The target was mammalian profilin: MSHLQTLLLDTLLGTKHVDSAALIKLQERSLCVASPGFNVMPSDVRTLVNGFAKNPLQTRREGLYFREKDYKCVRADDYSLYAKNENTGVVVVKTHLYLLVATYTEGMYPSVCVEATEKLGEYLRKKGS

The starting design was a 63-residue minibinder: SVEEVEEFFDKGFPILLKIYFELLEKLGEEEKEKAAKIFKKIFKIFNKEYEFFMKIAKEEEEQ

Folding the sequences together gives this model.
Amino acid sequence: MSHLQTLLLDTLLGTKHVDSAALIKLQERSLCVASPGFNVMPSDVRTLVNGFAKNPLQTRREGLYFREKDYKCVRADDYSLYAKNENTGVVVVKTHLYLLVATYTEGMYPSVCVEATEKLGEYLRKKGS
Amino acid sequence: SVEEVEEFFDKGFPILLKIYFELLEKLGEEEKEKAAKIFKKIFKIFNKEYEFFMKIAKEEEEQ
């Protein structure tokens, strides 16, 4: 496993409240690393990058179509996007080089998923990532 | 070295976060608030120490 993939898995999946996670390279608009079985398609990458770069207010109003599911946006700003559909959710945090993506599902605490993702994002930013 | 500092902090970060969440699970509401304030400081210090040691490591590698 790569260094970044190990950090991602240990930090997020290690909480037991993150179902899947990924890093997306902002400049290349491509998937960098992902947890096993987390299939993020090129269209999903474009959706997330566009949600931050061009239309945060539009995302708040229209919601987020990600991995063939419609999520209602709970919060969106220049650095973070939180969206949910019933008992599942997506948390996206922007760093200097990446979008950090985490999901949760039934039985997981969204607050833990959100806080873990935010803290890892802050750490990556301090590293210059 | 830069690589050694990176490895140290990358290994330490998930451990620190795990301890934090495990403590929150065990604590009552008043204690959770105190723990959150303490850990906010601890994460801030962790990040500052990363910056400090990286600065030293980079200076040594340039010489």
């Amino acid at each position: 496993m790569s260094h970044l993939q190990t950090l991602l898995l240990d930090t997020l999946l290690g909480t037991k409240h993150v179902d899947s996670a990924a890093l997306i390279k902002l400049q290349e608009r491509s998937l960098c690393v992902a947890s096993p079985g987390f299939n993020v398609m090129p269209s999903d990458v474009r959706t997330l990058v566009n949600g931050f770069a061009k239309n945060p207010l539009q995302t708040r109003r229209e919601g987020l179509y990600f991995r063939e599911k419609d999520y209602k946006c709970v919060r969106a700003d220049d650095y973070s996007l939180y969206a949910k559909n019933e008992n599942t959710g997506v948390v996206v945090v922007k760093t200097h080089l990446y979008l950090l993506v985490a999901t949760y599902t039934e039985g997981m605490y969204p607050s833990v998923c959100v806080e873990a993702t935010e803290k890892l994002g802050e750490y990556l930013r301090k590293k210059g990532s | 070295s830069v690589e050694e500092v990176e490895e140290f902090f990358d290994k330490g970060f998930p451990i620190l976060l795990k301890i934090y969440f495990e403590l929150l699970e065990k604590l009552g509401e008043e204690e959770k608030e105190k723990a959150a304030k303490i850990f906010k400081k601890i994460f801030k210090i962790f990040n500052k120490e990363y910056e400090f040691f990286m600065k030293i490591a980079k200076e040594e590698e340039e010489q």

The site lay mainly on profilin's terminal helices. Binder Phe13 sat at its centre, against target Thr11, Lys119, Leu120 and Tyr123. To one side, binder Glu6, Asp10 and Glu51 formed salt bridges with target Lys126 or Lys127; to the other, binder Tyr20 and Phe21 met target Glu115. All structures and outcomes described here were computed, not measured.

## Step 1: V2A/Y20M/A36F

Relative to the starting design, V2A/Y20M/A36F greatly lowered predicted affinity. Methionine could not reproduce the hydrogen bond from binder Tyr20 to target Glu115, while binder Val2 and Ala36 had made no lasting contact. No reliable pose emerged to explain the result.

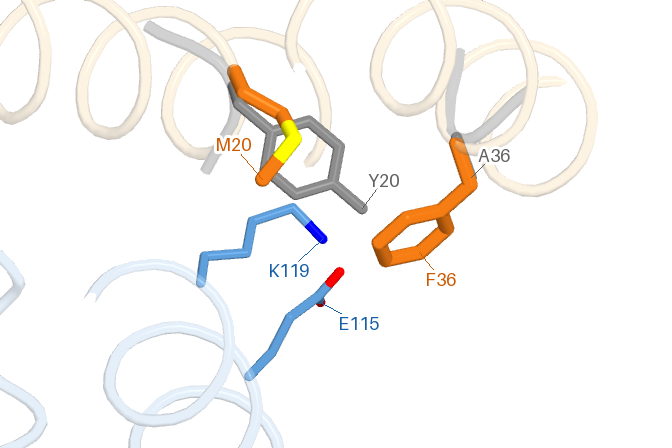
A36F and Y20M near target Glu115 and Lys119, with old side chains gray, new ones orange and target residues blue. In every panel, a dashed line is a polar contact in that particular model; the discussion ignores those that don't recur across predictions.

## Step 2: K32R/A36F

Modelled next, K32R/A36F appeared to impair binding severely. Neither original residue had steadily touched profilin, and the variant could not be placed with confidence, so contacts offered no explanation.

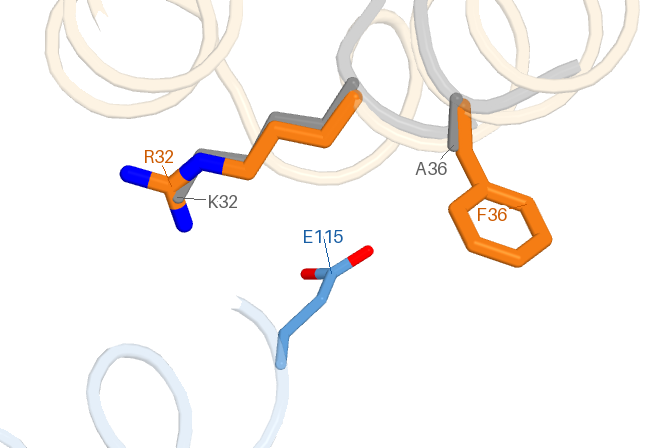
K32R and A36F with target Glu115.

## Step 3: E6N/F46M/E51Q

E6N/F46M/E51Q made predicted binding much weaker. It removed the charges paired with target Lys127 and Lys126, along with a ring lying against target Tyr123. Any of these losses might explain why no dependable pose remained.

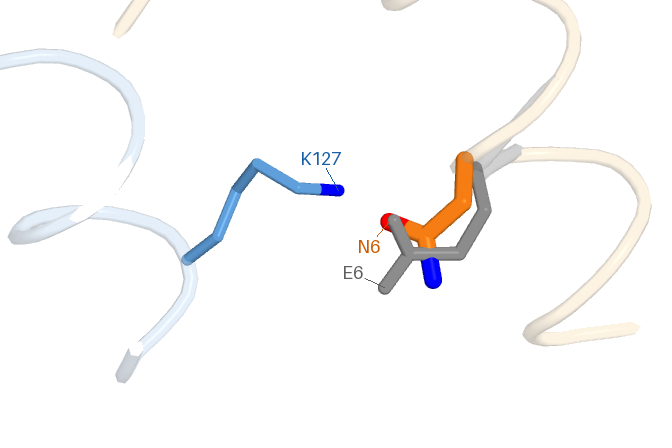
E6N beside target Lys127.

## Step 4: K40D/N47F

With K40D/N47F, predicted affinity rose. Binder Lys40 had made no steady contact, whereas Asp40 formed a salt bridge with target Lys119. Binder Asn47 had rested on target Lys126, and Phe47 also reached target Glu122 and Tyr123. Both charge pairing and broader packing plausibly helped, and this variant became the running best.

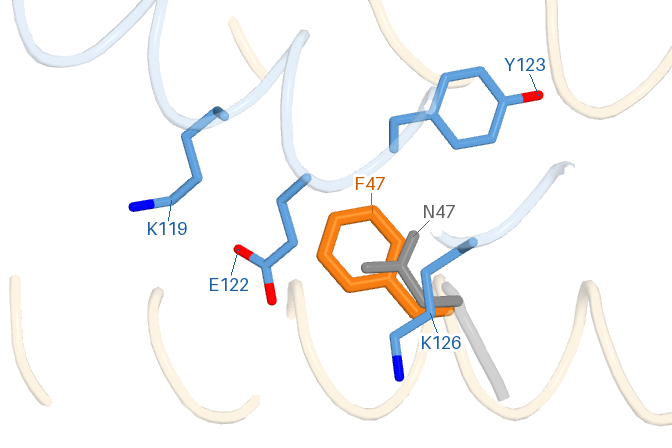
N47F among target Lys119, Glu122, Tyr123 and Lys126.

## Step 5: L17S/F47Y

In the model, L17S/F47Y appeared to impair binding greatly. Binder Leu17 had packed against target Ala116 and Lys119, but the small, polar serine held no contact. The pose shifted, leaving binder Tyr47 grazing target Leu31 and Val40 and breaking the salt bridge from binder Glu51 to target Lys126.

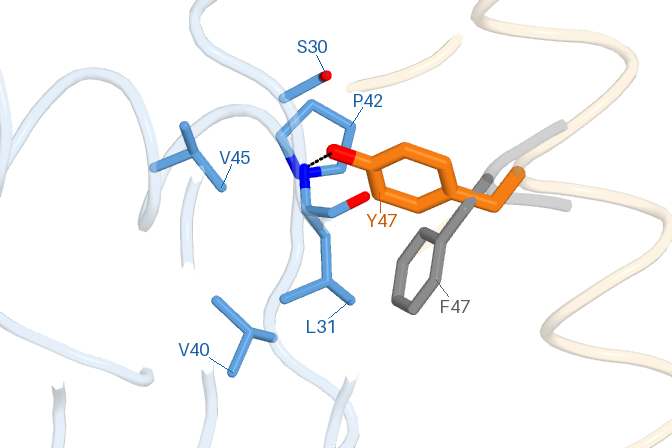
F47Y with target Ser30, Leu31 and Val40.

## Step 6: E6W/F13Y/F43Y

E6W/F13Y/F43Y made computed binding far weaker. It removed an acid paired with target Lys127 and added hydroxyls to rings that had lain against target Lys119. Burying those polar groups may have been costly, but there was no trustworthy pose to confirm this.

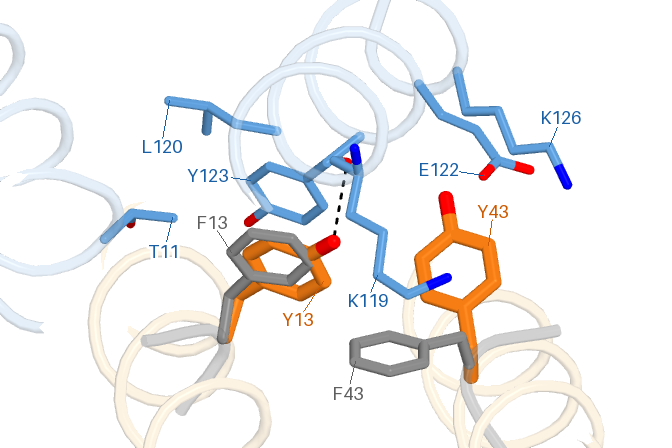
F13Y and F43Y near target Thr11, Lys119, Leu120 and Tyr123.

## Step 7: E6D/D10N/P14A/F46I

Relative to the running best, E6D/D10N/P14A/F46I sharply lowered predicted affinity. Binder Asp6 kept its salt bridge to target Lys127, but Asn10 offered that lysine only a hydrogen bond. Binder Ala14 retained target Leu7 while losing target Asp10 and Thr11, and binder Ile46 lost target Tyr123. Poorer charge pairing and thinner packing were both plausible causes.

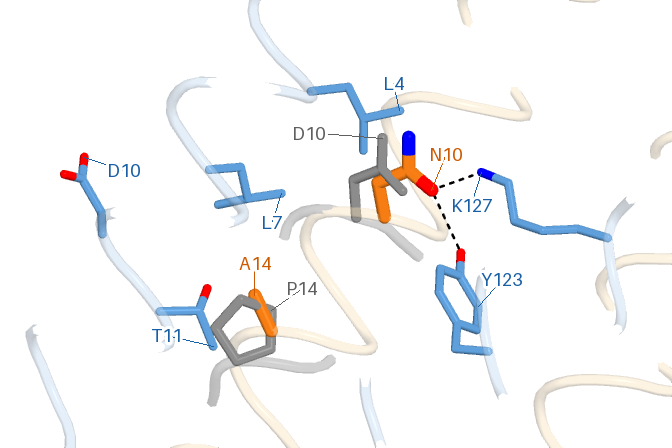
D10N and P14A near target Leu7, Thr11, Tyr123 and Lys127.

## Step 8: Y20K/A35V

When modelled, Y20K/A35V appeared to leave binding essentially unaffected. Binder Lys20 replaced tyrosine's hydrogen bond and packing at target Glu115 with a salt bridge, perhaps an even trade, while binder Val35 stayed off the interface. Neither change was kept.

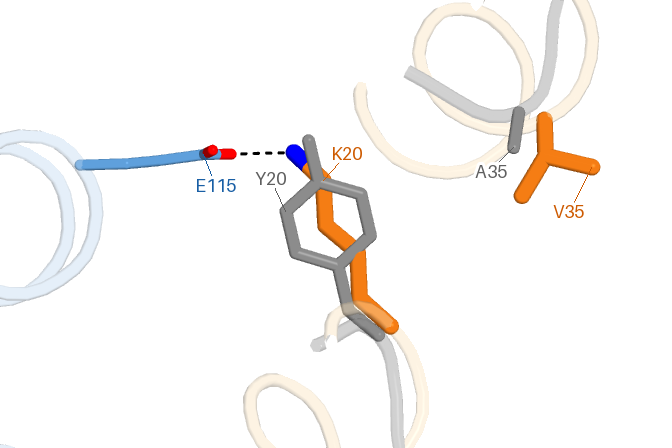
Y20K and A35V with target Glu115.

## Step 9: P14Q/L17F/Y20A

P14Q/L17F/Y20A made predicted binding much weaker. The binder adopted a different pose, with its Gln14 on target Arg75, its Phe17 on target Tyr82 and Val114, and its Ala20 skimming target Ser111. The larger residues may have fitted the original site poorly.

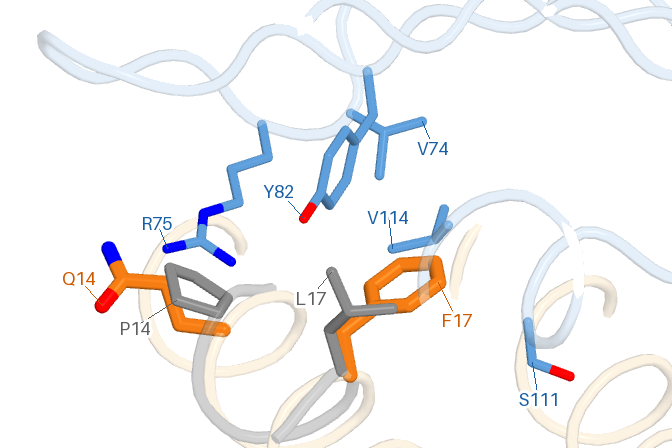
L17F and P14Q with target Arg75, Tyr82 and Val114.

## Step 10: L17I/K18Q/K32R

Against the running best, L17I/K18Q/K32R raised predicted affinity. Binder Ile17 kept target Lys119 but exchanged Ala116 for Thr11, and binder Tyr20 and Tyr50 gained packing against target Lys119 and Tyr123, respectively. Binder Gln18 and Arg32 made no steady contact, suggesting, without proving, that isoleucine's shape mattered. All three changes were carried forward.

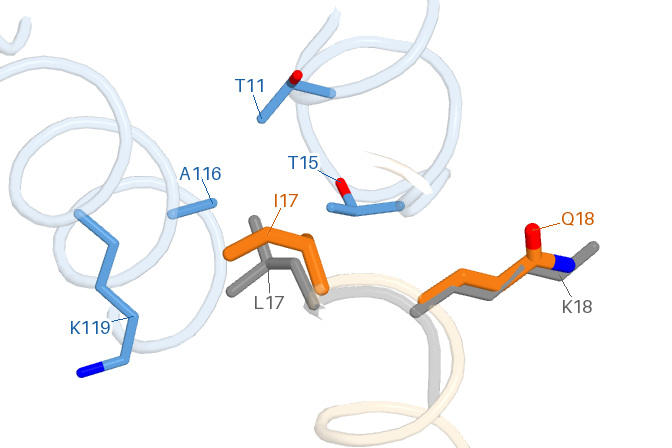
L17I and K18Q near target Thr11, Thr15, Ala116 and Lys119.

## Step 11: D10T/F21L/F43R/F47K

The modelled combination D10T/F21L/F43R/F47K appeared to impair binding severely. It removed binder Asp10's salt bridge and three packing rings, placing positive charges where target Lys119 and Lys126 had been contacted. Repulsion was plausible, though the pose was too uncertain to interpret.

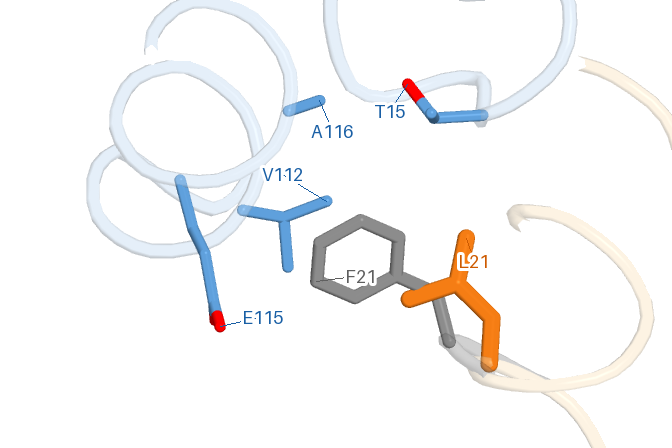
F21L among target Thr15, Val112, Glu115 and Ala116.

## Step 12: Y20M/A36F

Y20M/A36F made predicted binding weaker. Binder Met20 only brushed target Glu115, giving up tyrosine's hydrogen bond there and its packing against target Lys119. Binder Phe36 gained contact with Glu115, but the exchange as a whole was unfavourable.

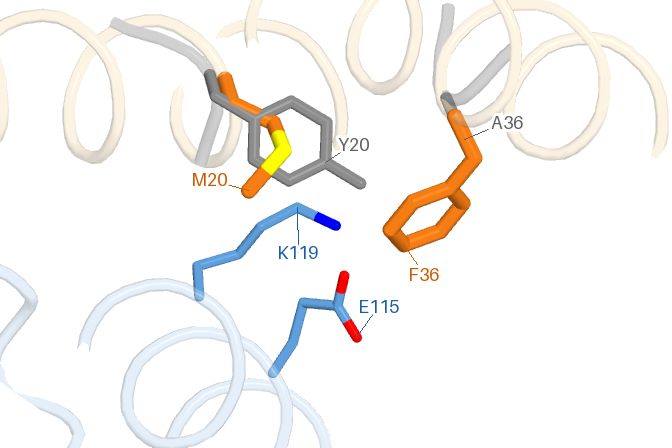
Y20M and A36F beside target Glu115 and Lys119.

## Step 13: Y50D/E51N

With Y50D/E51N, predicted affinity fell steeply. Binder Tyr50 had covered target Tyr123 and Lys127, and binder Glu51 had paired with target Lys126. Losing ring and salt bridge together may have released this end of the interface, as no credible pose was found.

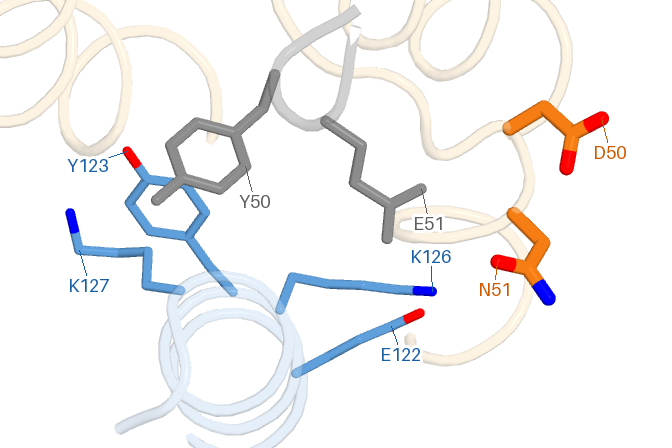
Y50D and E51N near target Tyr123, Lys126 and Lys127.

## Step 14: P14I/F21A/A36F/E60A

As modelled, P14I/F21A/A36F/E60A appeared to enhance binding. Binder Ala21 kept only target Thr15, but binder Leu24 now met target Val112 and Glu115, and binder Phe36 lay against target Ser111 and Glu115. Removing the Phe21 ring may have made room for Phe36, previously seen only in poorer variants. Binder Ile14 retained target Leu7 and Asp10, while binder Ala60 stayed clear. The four changes were kept, their separate contributions unresolved.

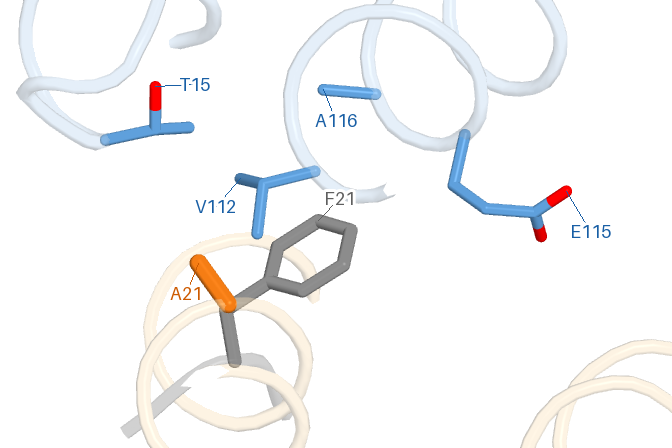
F21A among target Thr15, Val112, Glu115 and Ala116.

## Step 15: F9W/Y20V

F9W/Y20V made little difference to predicted binding. Binder Val20 lost the hydrogen bond to target Glu115, while binder Trp9 turned a glancing contact with target Tyr123 into a backbone hydrogen bond. These effects may have cancelled, and the running best stood.

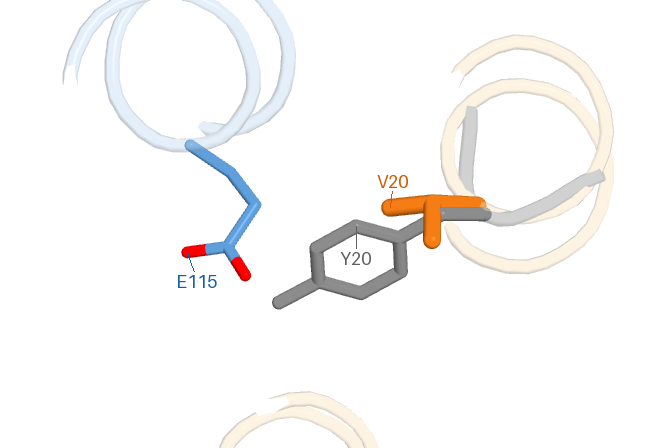
Y20V beside target Glu115.

## Step 16: F13I/F46M

Relative to the running best, F13I/F46M lowered predicted affinity. Binder Ile13 kept target Tyr123 but lost Thr11, Lys119 and Leu120, and binder Met46 no longer held that tyrosine. The aliphatic replacements apparently covered less of the site than the rings had.

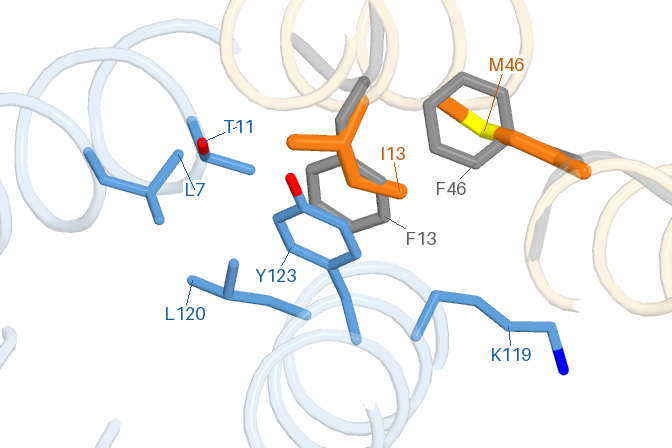
F13I and F46M near target Thr11, Lys119, Leu120 and Tyr123.

## Step 17: E7F/F13A/Y20L

In the model, E7F/F13A/Y20L appeared to impair binding greatly. Binder Ala13 reached only target Tyr123, probably leaving a central gap. Binder Leu20 lost the hydrogen bond to target Glu115, and binder Phe7 supplied no compensating contact.

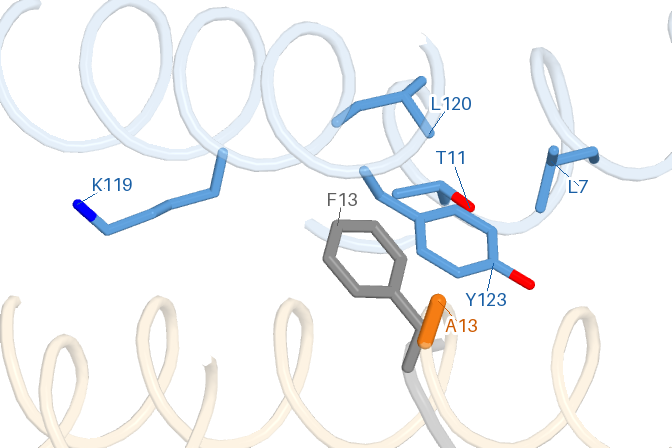
F13A among target Thr11, Lys119, Leu120 and Tyr123.

## Step 18: Q18R/E25V/R32N

Q18R/E25V/R32N left predicted binding about the same. Binder Val25 still rested on target His17 and Tyr109 but lost the hydrogen bond to His17. Binder Asn32 gained one to target Ser111, and binder Arg18 met target Gly14. These peripheral exchanges seemed to balance and were not retained.

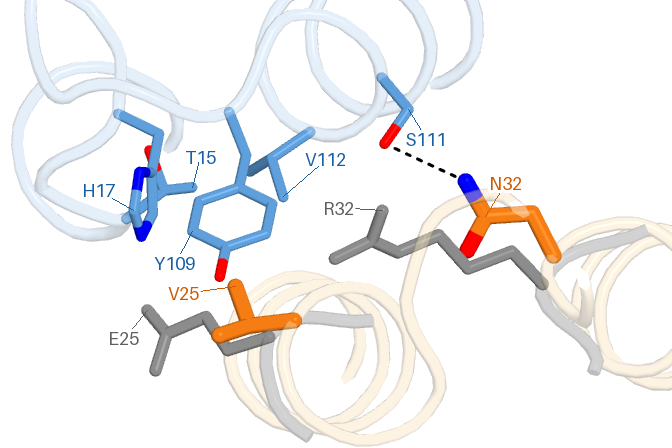
E25V and R32N near target His17, Tyr109 and Ser111.

## The resulting design

The best design came from step 14 and was predicted to bind far better than the start: SVEEVEEFFDKGFIILIQIYAELLEKLGEEEREKAFKIFDKIFKIFFKEYEFFMKIAKEAEEQ

It carried P14I/L17I/K18Q/F21A/K32R/A36F/K40D/N47F/E60A, and its interface was modelled with confidence.

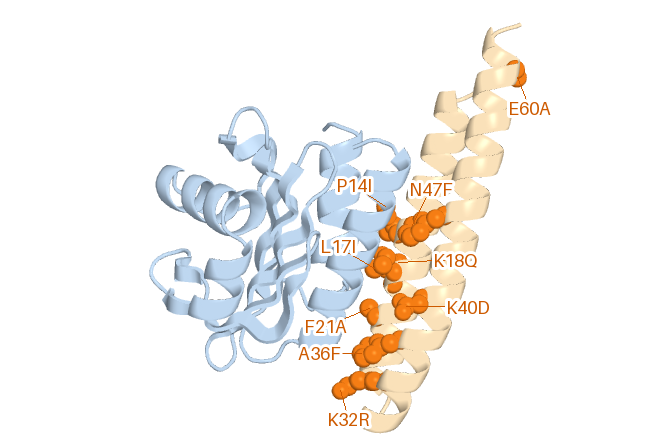
The final complex, with profilin pale blue, the binder pale orange and side chains differing from the start as orange spheres.

The predictions favoured a hydrophobic centre, with binder Phe13 spanning both target helices and isoleucines at binder positions 14 and 17. They also favoured aromatic side chains, with binder Phe46, Phe47 and Tyr50 around target Tyr123 and binder Phe43 on target Lys119. Acids matched the target's lysines: binder Glu6 and Asp10 for Lys127, Asp40 for Lys119, and Glu51 for Lys126.

There was more latitude near target Glu115. Binder position 20 tolerated lysine or valine in the combinations tried, although binder Phe36 was favoured only in a set that also shrank residue 21. The predictions argued against shrinking the central side chains or making them polar, stripping the rings around target Tyr123, and removing acids or adding positive charge opposite the lysines. Because changes always came in groups, these preferences remained inferences.